# Designing a minibinder for DndE

The target is the DNA sulfur modification protein DndE from Alteromonadales, or possibly one domain of it.

Target sequence: MLPNSFSLNKTTEDRLKLLKLRTGVAPNVSARLAFFKSIHSGFKATNWGDYVIDGGLRLDKLTWLGSNQLVIETVLKSYYPRIESVTEMQRVWAMHVEHGSASFHNRYDLGDFVSEILK

Starting binder sequence: SDEEFIEALDEILQVIMKYVAKQLKKLLKKRKKKGDEESEEEFNKKVEKVLSFAIKVLKQVIREMLKDGGFKDLKDKKDIEEAVSEVIEELEQN

Co-folded model of the target and the binder:
Amino acid sequence: MLPNSFSLNKTTEDRLKLLKLRTGVAPNVSARLAFFKSIHSGFKATNWGDYVIDGGLRLDKLTWLGSNQLVIETVLKSYYPRIESVTEMQRVWAMHVEHGSASFHNRYDLGDFVSEILK
Amino acid sequence: SDEEFIEALDEILQVIMKYVAKQLKKLLKKRKKKGDEESEEEFNKKVEKVLSFAIKVLKQVIREMLKDGGFKDLKDKKDIEEAVSEVIEELEQN
Repeated sequence: MLPNSFSLNKTTEDRLKLLKLRTGVAPNVSARLAFFKSIHSGFKATNWGDYVIDGGLRLDKLTWLGSNQLVIETVLKSYYPRIESVTEMQRVWAMHVEHGSASFHNRYDLGDFVSEILK
Repeated sequence: SDEEFIEALDEILQVIMKYVAKQLKKLLKKRKKKGDEESEEEFNKKVEKVLSFAIKVLKQVIREMLKDGGFKDLKDKKDIEEAVSEVIEELEQN
């Protein structure tokens, strides 16, 4: 279960803020796209105990996840069934967003971003 | 406009994930009936298949939006739901 409000790490947050400036896509939308891109790739997070959530953009769970909350939390519980800590669940979510958004670095406009999503 | 496209993209994602939620609920119900007969790995593979299909649907709807004369008028939630449903039907035949 994810907490009622949470953040990304600073690197990912800055990446998504820059993406918004270049493309108009808000961080909560691009974070959801990054999450699903990461899940689709088969990535599984490891060593989340060492992962630091240091971003300053703290949004409510409903704002981050929207109507996708049931799906996102079900997927996380399915892939990480032994995680019971709210803190650890936030970390693996943020690790998936970081992984999936790695290719969003230097997308220069909306068309370029959409092409990346379509890969 | 870019703003209209971004709003449609967000709505398309929400519509697709409602479909995924229904499929995941079915999988959870079936798993409860099977008890110990289904391993975590077997269940996760089914979840992965549902998600892989949903990503294919998302990409195909986006491609249709980008065609000349395609989904440029996808502003109404009903039209988005119909477009997503049509793509799901097409891809399920494959």

All structures and outcomes here are predictions, with no binding experiments behind them.

## The polar side chains of helices 1 and 2

What does D2E do at the start of the binder's helix 1? The predicted effect is neutral, and the starting design remains the baseline. Glu2 rests against the target's Leu110 just as Asp2 does, so the extra methylene keeps the charge without finding a new partner.

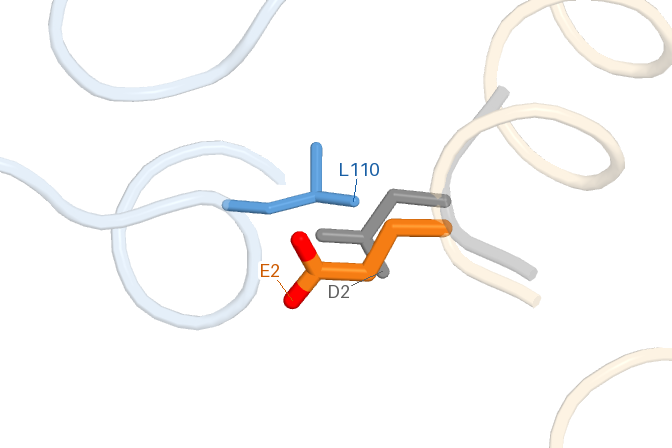
D2E is shown beside Leu110, with the old side chain in gray, the new one in orange and the target in blue. Here and below, any dashes link polar atoms that lie close in one sampled model; the text follows the consensus of the predictions, so the two can differ.

How does E40M fare in helix 2? It makes no appreciable predicted difference and is not kept. Both glutamate and methionine lie against the target's Pro81, suggesting that the proline ring accepts the carbon atoms of either flexible side chain.

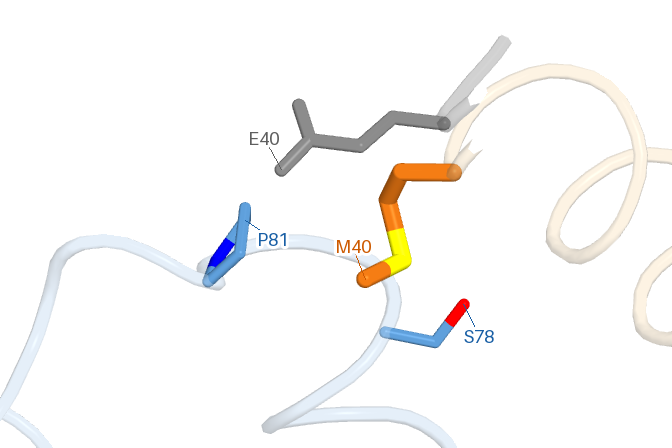
E40M is shown with the target's Ser78 and Pro81.

What follows from Q14D in helix 1? The predicted effect is positive, and this variant becomes the baseline. Asp14 is shorter than glutamine and negatively charged, yet it hydrogen-bonds to the same target residue, Ser67. A carboxylate may accept that bond more strongly, although the contacts alone do not explain the gain.

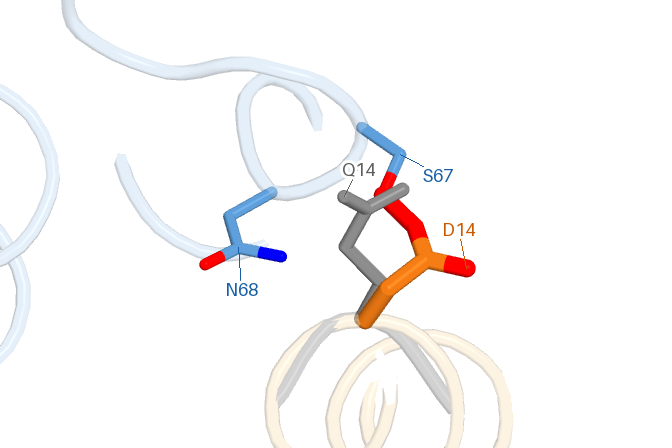
Q14D appears next to the target's Ser67 and Asn68.

Does D10E, a turn earlier in helix 1, matter? Its predicted effect is neutral, so the baseline stands. Either acid touches the target's Val29 and forms a salt bridge with its Arg32, which apparently accommodates both lengths. The binder's Lys25 also regains a contact with the target's Leu70, without evident benefit.

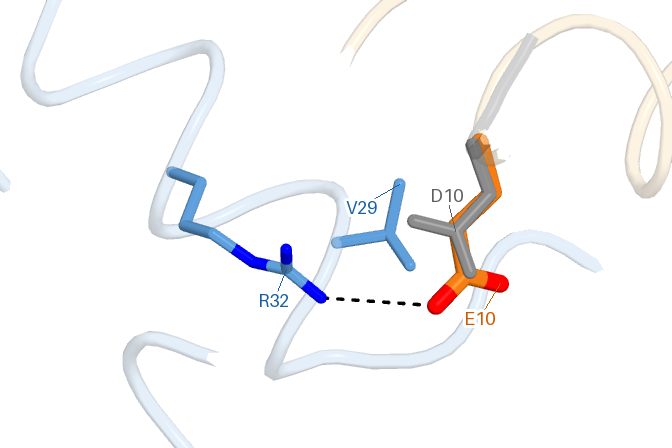
D10E is drawn with the target's Val29 and Arg32.

## The hydrophobic face of helix 2

What happens with L58F in helix 2? The predicted effect is strongly positive, and Phe58 joins the baseline. Leucine only grazes the target's Leu33, whereas the larger ring settles against both Leu33 and Ile117, probably filling vacant hydrophobic space. Elsewhere, the binder's Lys25 meets the target's Leu70, and the binder's Arg63 gains a hydrogen bond to the target backbone at Leu118.

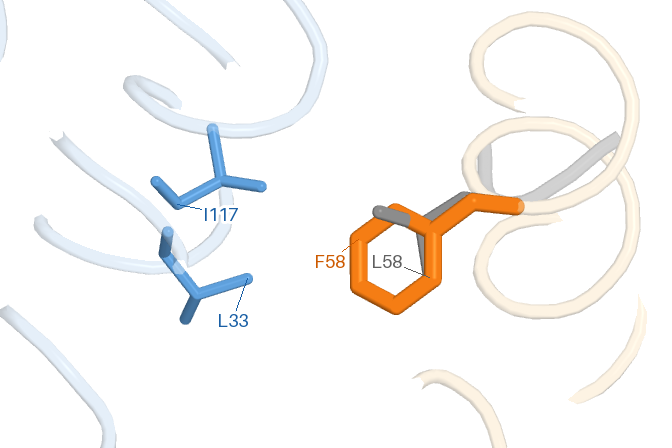
L58F is shown with the target's Leu33 and Ile117.

How does the same helix respond to L51N? This substitution has a strongly negative predicted effect and is dropped. Leu51 lies against the target's Val75, while Asn51 meets its Ile39 instead. The likely cost is placing a polar amide among hydrocarbon side chains that cannot hydrogen-bond to it. A new contact between the binder's Val47 and the target's Ser78 does not compensate.

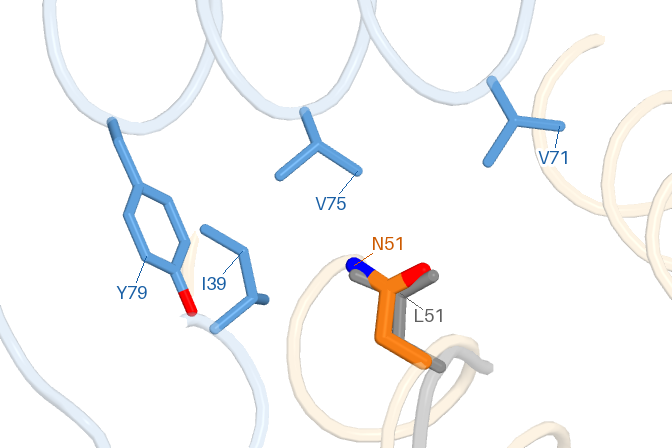
L51N appears among the target's Ile39, Val71, Val75 and Tyr79.

What comes of F5I+K59L+I62W, spanning helices 1 and 2? The predicted effect is strongly negative, and the baseline is retained. In the baseline, Phe5 sits on the target's Val114, Lys59 and Ile62 both touch its Leu118, and Lys59 hydrogen-bonds to its backbone at Lys119. The variant cannot be placed reliably on the target, so its contacts are unknown. Losing a ring, losing a hydrogen-bond donor or adding bulk could each contribute, but none can be singled out.

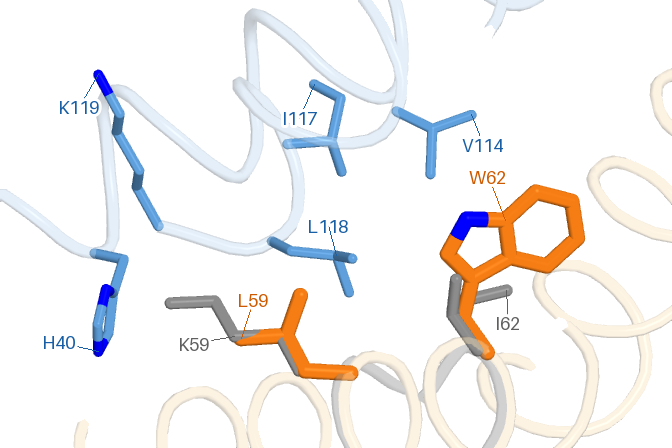
K59L and I62W are drawn with the target's His40, Val114, Ile117, Leu118 and Lys119.

## Along helix 1

What is the result of I6M? Strongly negative is the prediction, so Ile6 stays. Isoleucine touches the target's Gly24, Val25 and Leu110; methionine keeps the two loop residues but loses Leu110. Since both side chains are hydrophobic, shape is the likely issue, with branched isoleucine better at bridging these parts of the target.

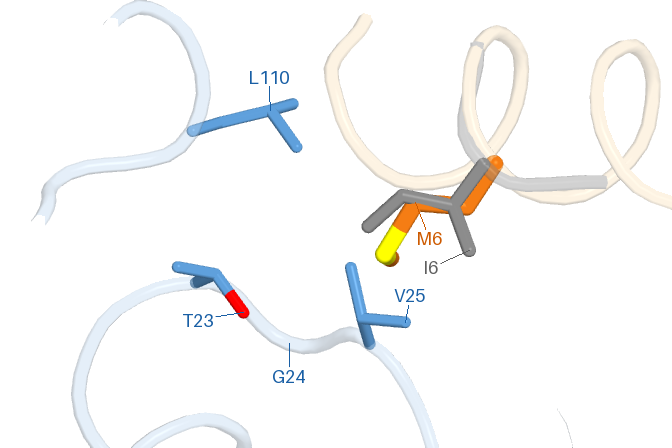
I6M is shown near the target's Thr23, Gly24, Val25 and Leu110.

Where does L13Y lead? It leads to a large negative predicted effect and is discarded. In this baseline, Leu13 rests on the target's Phe36. Tyrosine also reaches the target's Arg32, Leu33 and Asn68, hydrogen-bonding to the last, but the binder's Arg63 loses both its packing and its hydrogen bond with the target's Leu118. The bulky ring may shift the binder, so that local gains come at a cost elsewhere.

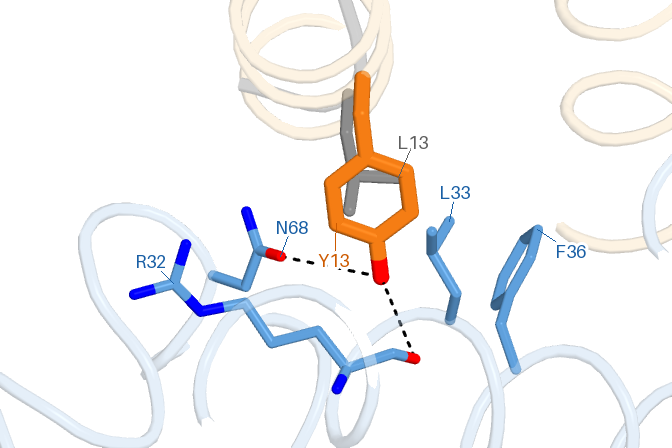
L13Y appears with the target's Arg32, Leu33, Phe36 and Asn68.

How does D2F compare with the baseline? Its predicted effect is strongly negative, and Asp2 remains. Phe2 keeps the contact with the target's Leu110 and adds its Thr23 and Gly24. Meanwhile, the binder's Phe5 replaces Ile6 against Leu110, and the binder's Phe43 leaves the target's Ser78. Given that glutamate is tolerated here, the ring may be disturbing the neighboring packing.

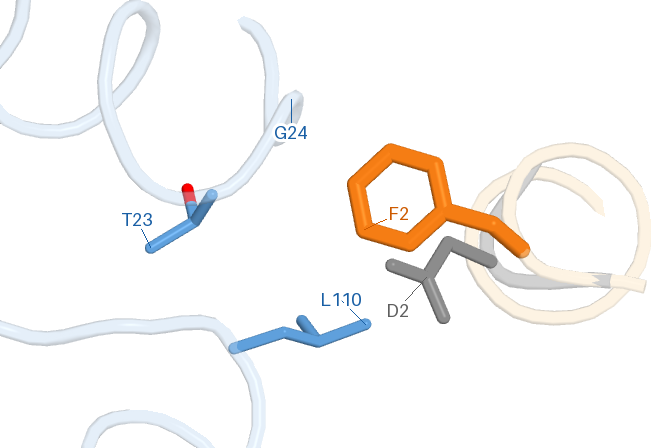
D2F is drawn beside the target's Thr23, Gly24 and Leu110.

What does L24F do farther along the helix? The predicted effect is positive, making this variant the new baseline. Leu24 touches the target's Val71 and Thr74, and phenylalanine extends that patch to Val75. The broad ring seems to cover this largely nonpolar helical surface more fully. The binder's Val47 also comes into contact with the target's Ser78.

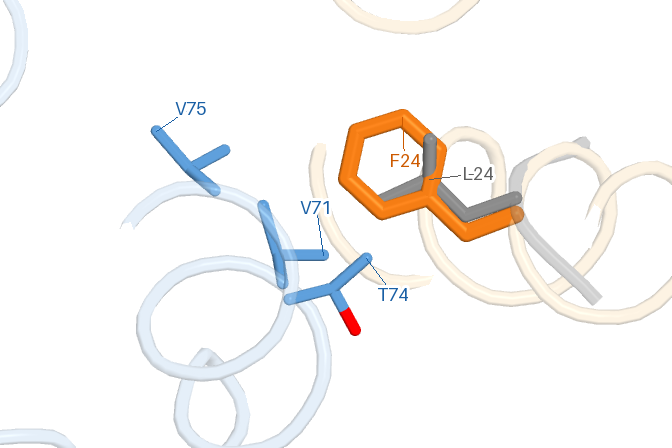
L24F is shown against the target's Val71, Thr74 and Val75.

And what of F24I at the same position? The predicted effect is negative and large, so Phe24 is retained. Isoleucine holds the target's Val71 and Thr74 but misses Val75, as leucine does, which suggests that reach matters. The binder also loses contacts from Leu13 to the target's Phe36 and from Val47 to its Ser78, along with the salt bridge from Glu40 to its Arg82. New packing by the binder's Asn44 on Ser78 and a hydrogen bond from its Glu48 to the target's Tyr79 do not offset this.

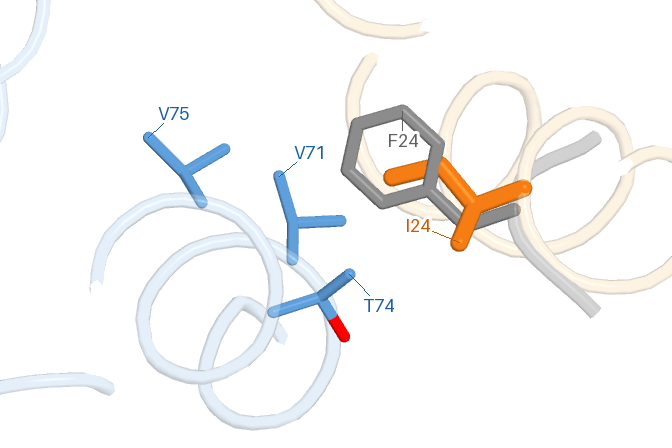
F24I appears with the target's Val71, Thr74 and Val75.

## Around the target's Ser78 and Pro81

What does D10E+E40Q+V47I bring to helices 1 and 2? Together they have a positive predicted effect, and all three enter the baseline. Glu10 keeps the salt bridge to the target's Arg32 and adds contact with its Val29. Gln40 stays on the target's Pro81, trading a salt bridge with Arg82 for a hydrogen bond to the backbone of Ser78. Whereas Val47 rests on Ser78, Ile47 only skims the target's Thr74, Val75, Ser78 and Tyr79.

Elsewhere, the binder's Leu13 and Ala21 pick up the target's Arg32 and Leu70, respectively, while the binder's Glu48 leaves Tyr79. The new backbone bond is a plausible contributor, and D10E alone is neutral on an earlier baseline, but the gain can be assigned only to the combination.

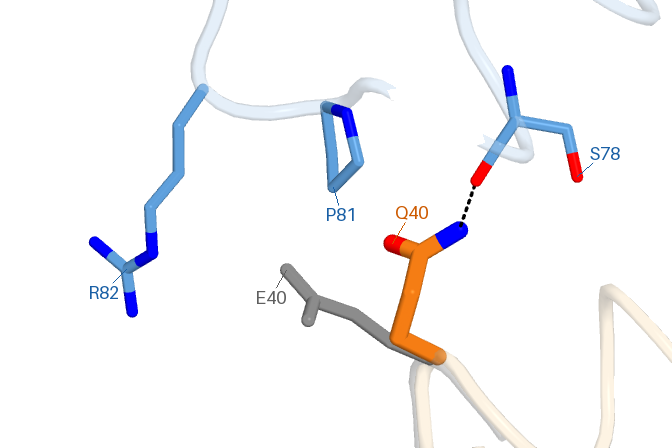
E40Q is shown with the target's Ser78, Pro81 and Arg82.

How does Q40H fare? The predicted effect is negative, and Gln40 stays. Histidine still touches the target's Pro81 but lacks the hydrogen bond to its Ser78 backbone, perhaps because a rigid ring cannot position a donor as a flexible amide can. At the target's Tyr79, the binder's Glu48 gains a contact while its Asn44 loses one.

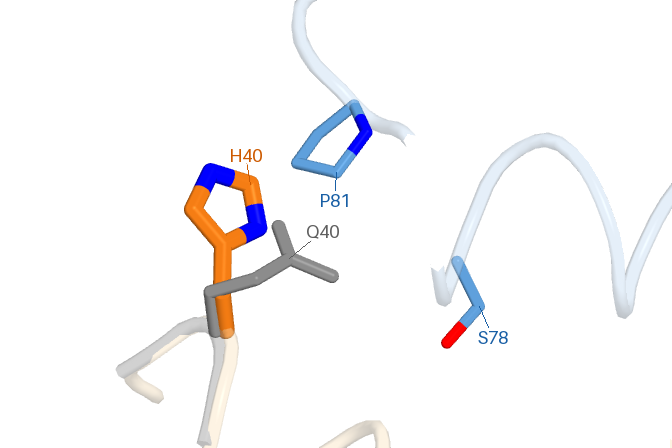
Q40H is drawn next to the target's Ser78 and Pro81.

What happens with I16A+Q40H+V57A? This variant has a strongly negative predicted effect and is set aside. Histidine again keeps the target's Pro81 without the backbone bond. The binder's Leu13 and Ala21 lose their recently gained contacts, although its Asp14, Glu48 and Phe58 gain the target's Arg32, Tyr79 and Ile117, respectively. Binder positions 16 in helix 1 and 57 in helix 2 make no lasting target contact before or after. Because the decline exceeds that of Q40H alone, one or both alanines may weaken the binder's own packing.

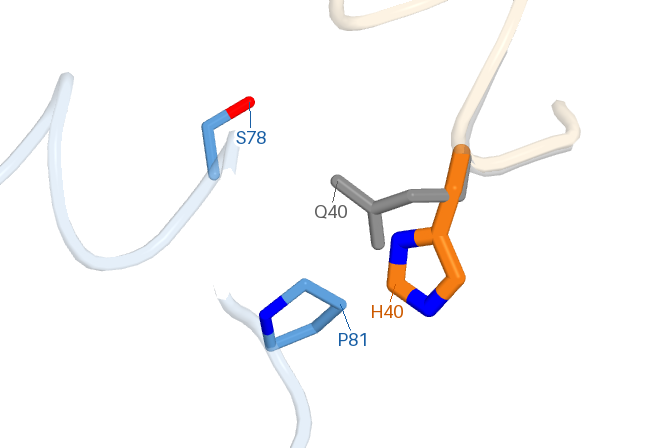
The Q40H substitution of this variant appears with the target's Ser78 and Pro81.

## The rim and the supporting scaffold

What does I80V do in helix 3? The predicted effect is neutral, leaving the baseline in place. Neither side chain engages the target consistently, and removing a methyl group appears tolerable here. The salt bridge between the binder's Glu10 and the target's Arg32 disappears without a clear penalty, so it may be dispensable.

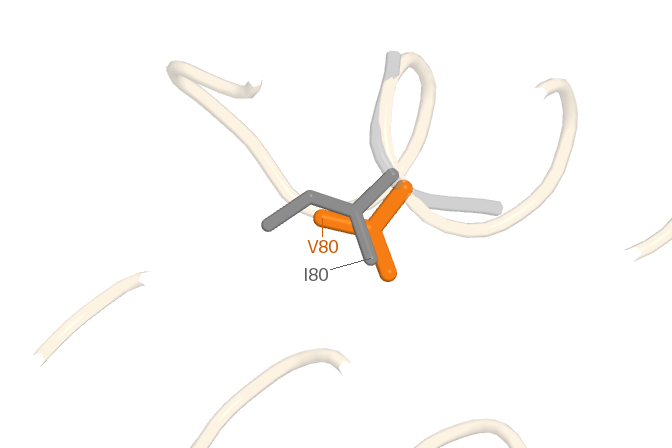
I80V is shown with no target residue close enough to draw.

How does the charge reversal D36K play out in a binder loop? The prediction is essentially unchanged, and Asp36 is kept. Neither residue has a stable target partner, which probably explains the tolerance. The binder's Asp14 gains a salt bridge to the target's Arg32, while the binder's Leu13 and Ala21 lose their respective contacts with Arg32 and Leu70.

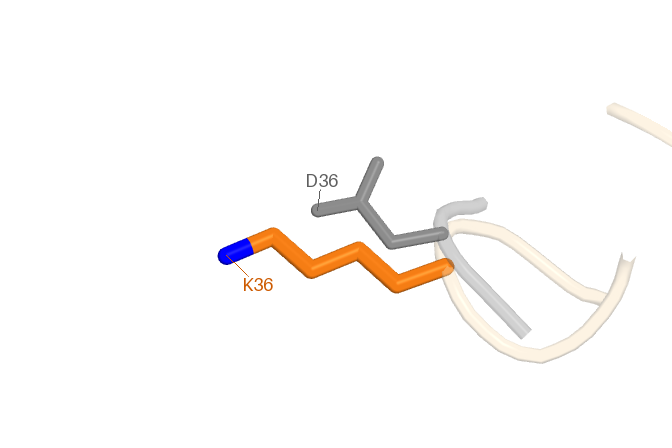
D36K is shown with no target residue in drawing range.

What is the effect of L28I+S39T+F43Y? It is predicted to be neutral, and none of the three is carried forward. In helix 1, both Leu28 and Ile28 merely brush the target's Thr74, while loop position 39 has no persistent target contact as serine or threonine. In helix 2, Tyr43 lies on the target's Ser78 as Phe43 does, so these conservative substitutions seem to preserve the local fit. The binder's Asp14, Leu13 and Ala21 change contacts just as they do with D36K.

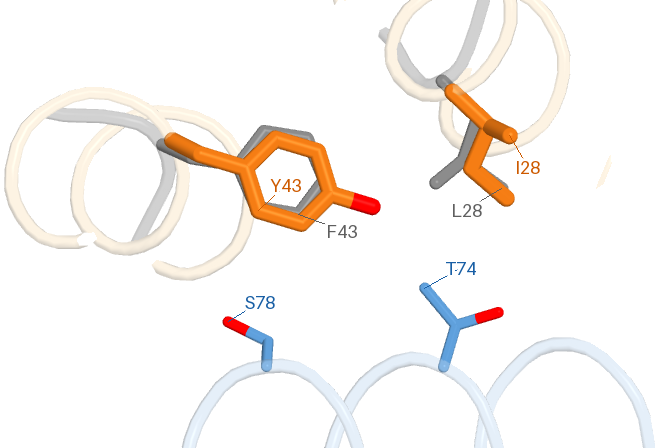
F43Y and L28I are drawn with the target's Thr74 and Ser78.

## The whole interface

The best design carries D10E+Q14D+L24F+E40Q+V47I+L58F. Its predicted improvement over the start is large, and its interface is modelled with confidence.

Final binder sequence: SDEEFIEALEEILDVIMKYVAKQFKKLLKKRKKKGDEESQEEFNKKIEKVLSFAIKVFKQVIREMLKDGGFKDLKDKKDIEEAVSEVIEELEQN

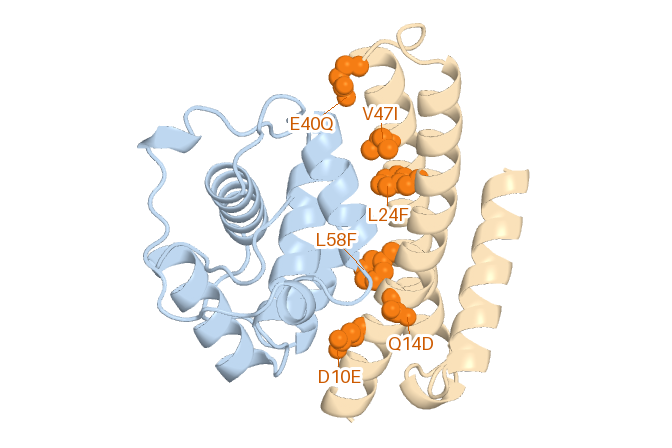
The final complex has the target in pale blue and the binder in pale orange, with orange spheres marking side chains that differ from the start.

The predictions favor a closely fitted hydrophobic face across two binder helices. Phenylalanine suits position 58, against the target's Leu33, and position 24, over its Val71, Thr74 and Val75. The binder's Ile6, Leu13 and Leu51 each fare much better than the one alternative tried. Its Phe5, Met17, Val20, Ile55 and Ile62 complete the nonpolar face, although none is tested individually.

Around that face, the predictions favor Asp14 by the target's Ser67, an acid at position 2, and Gln40, in company with Glu10 and Ile47, by the target's Ser78 backbone. The binder's Asn44, Lys59 and Arg63 supply further hydrogen bonds to the target backbone.

They disfavor asparagine at binder position 51, methionine at 6, isoleucine at 24, histidine at 40 and the aromatic rings tried at 2 and 13, as well as F5I+K59L+I62W and I16A+Q40H+V57A. Added bulk appears to help where it fills open hydrophobic space while leaving the rest of the interface seated.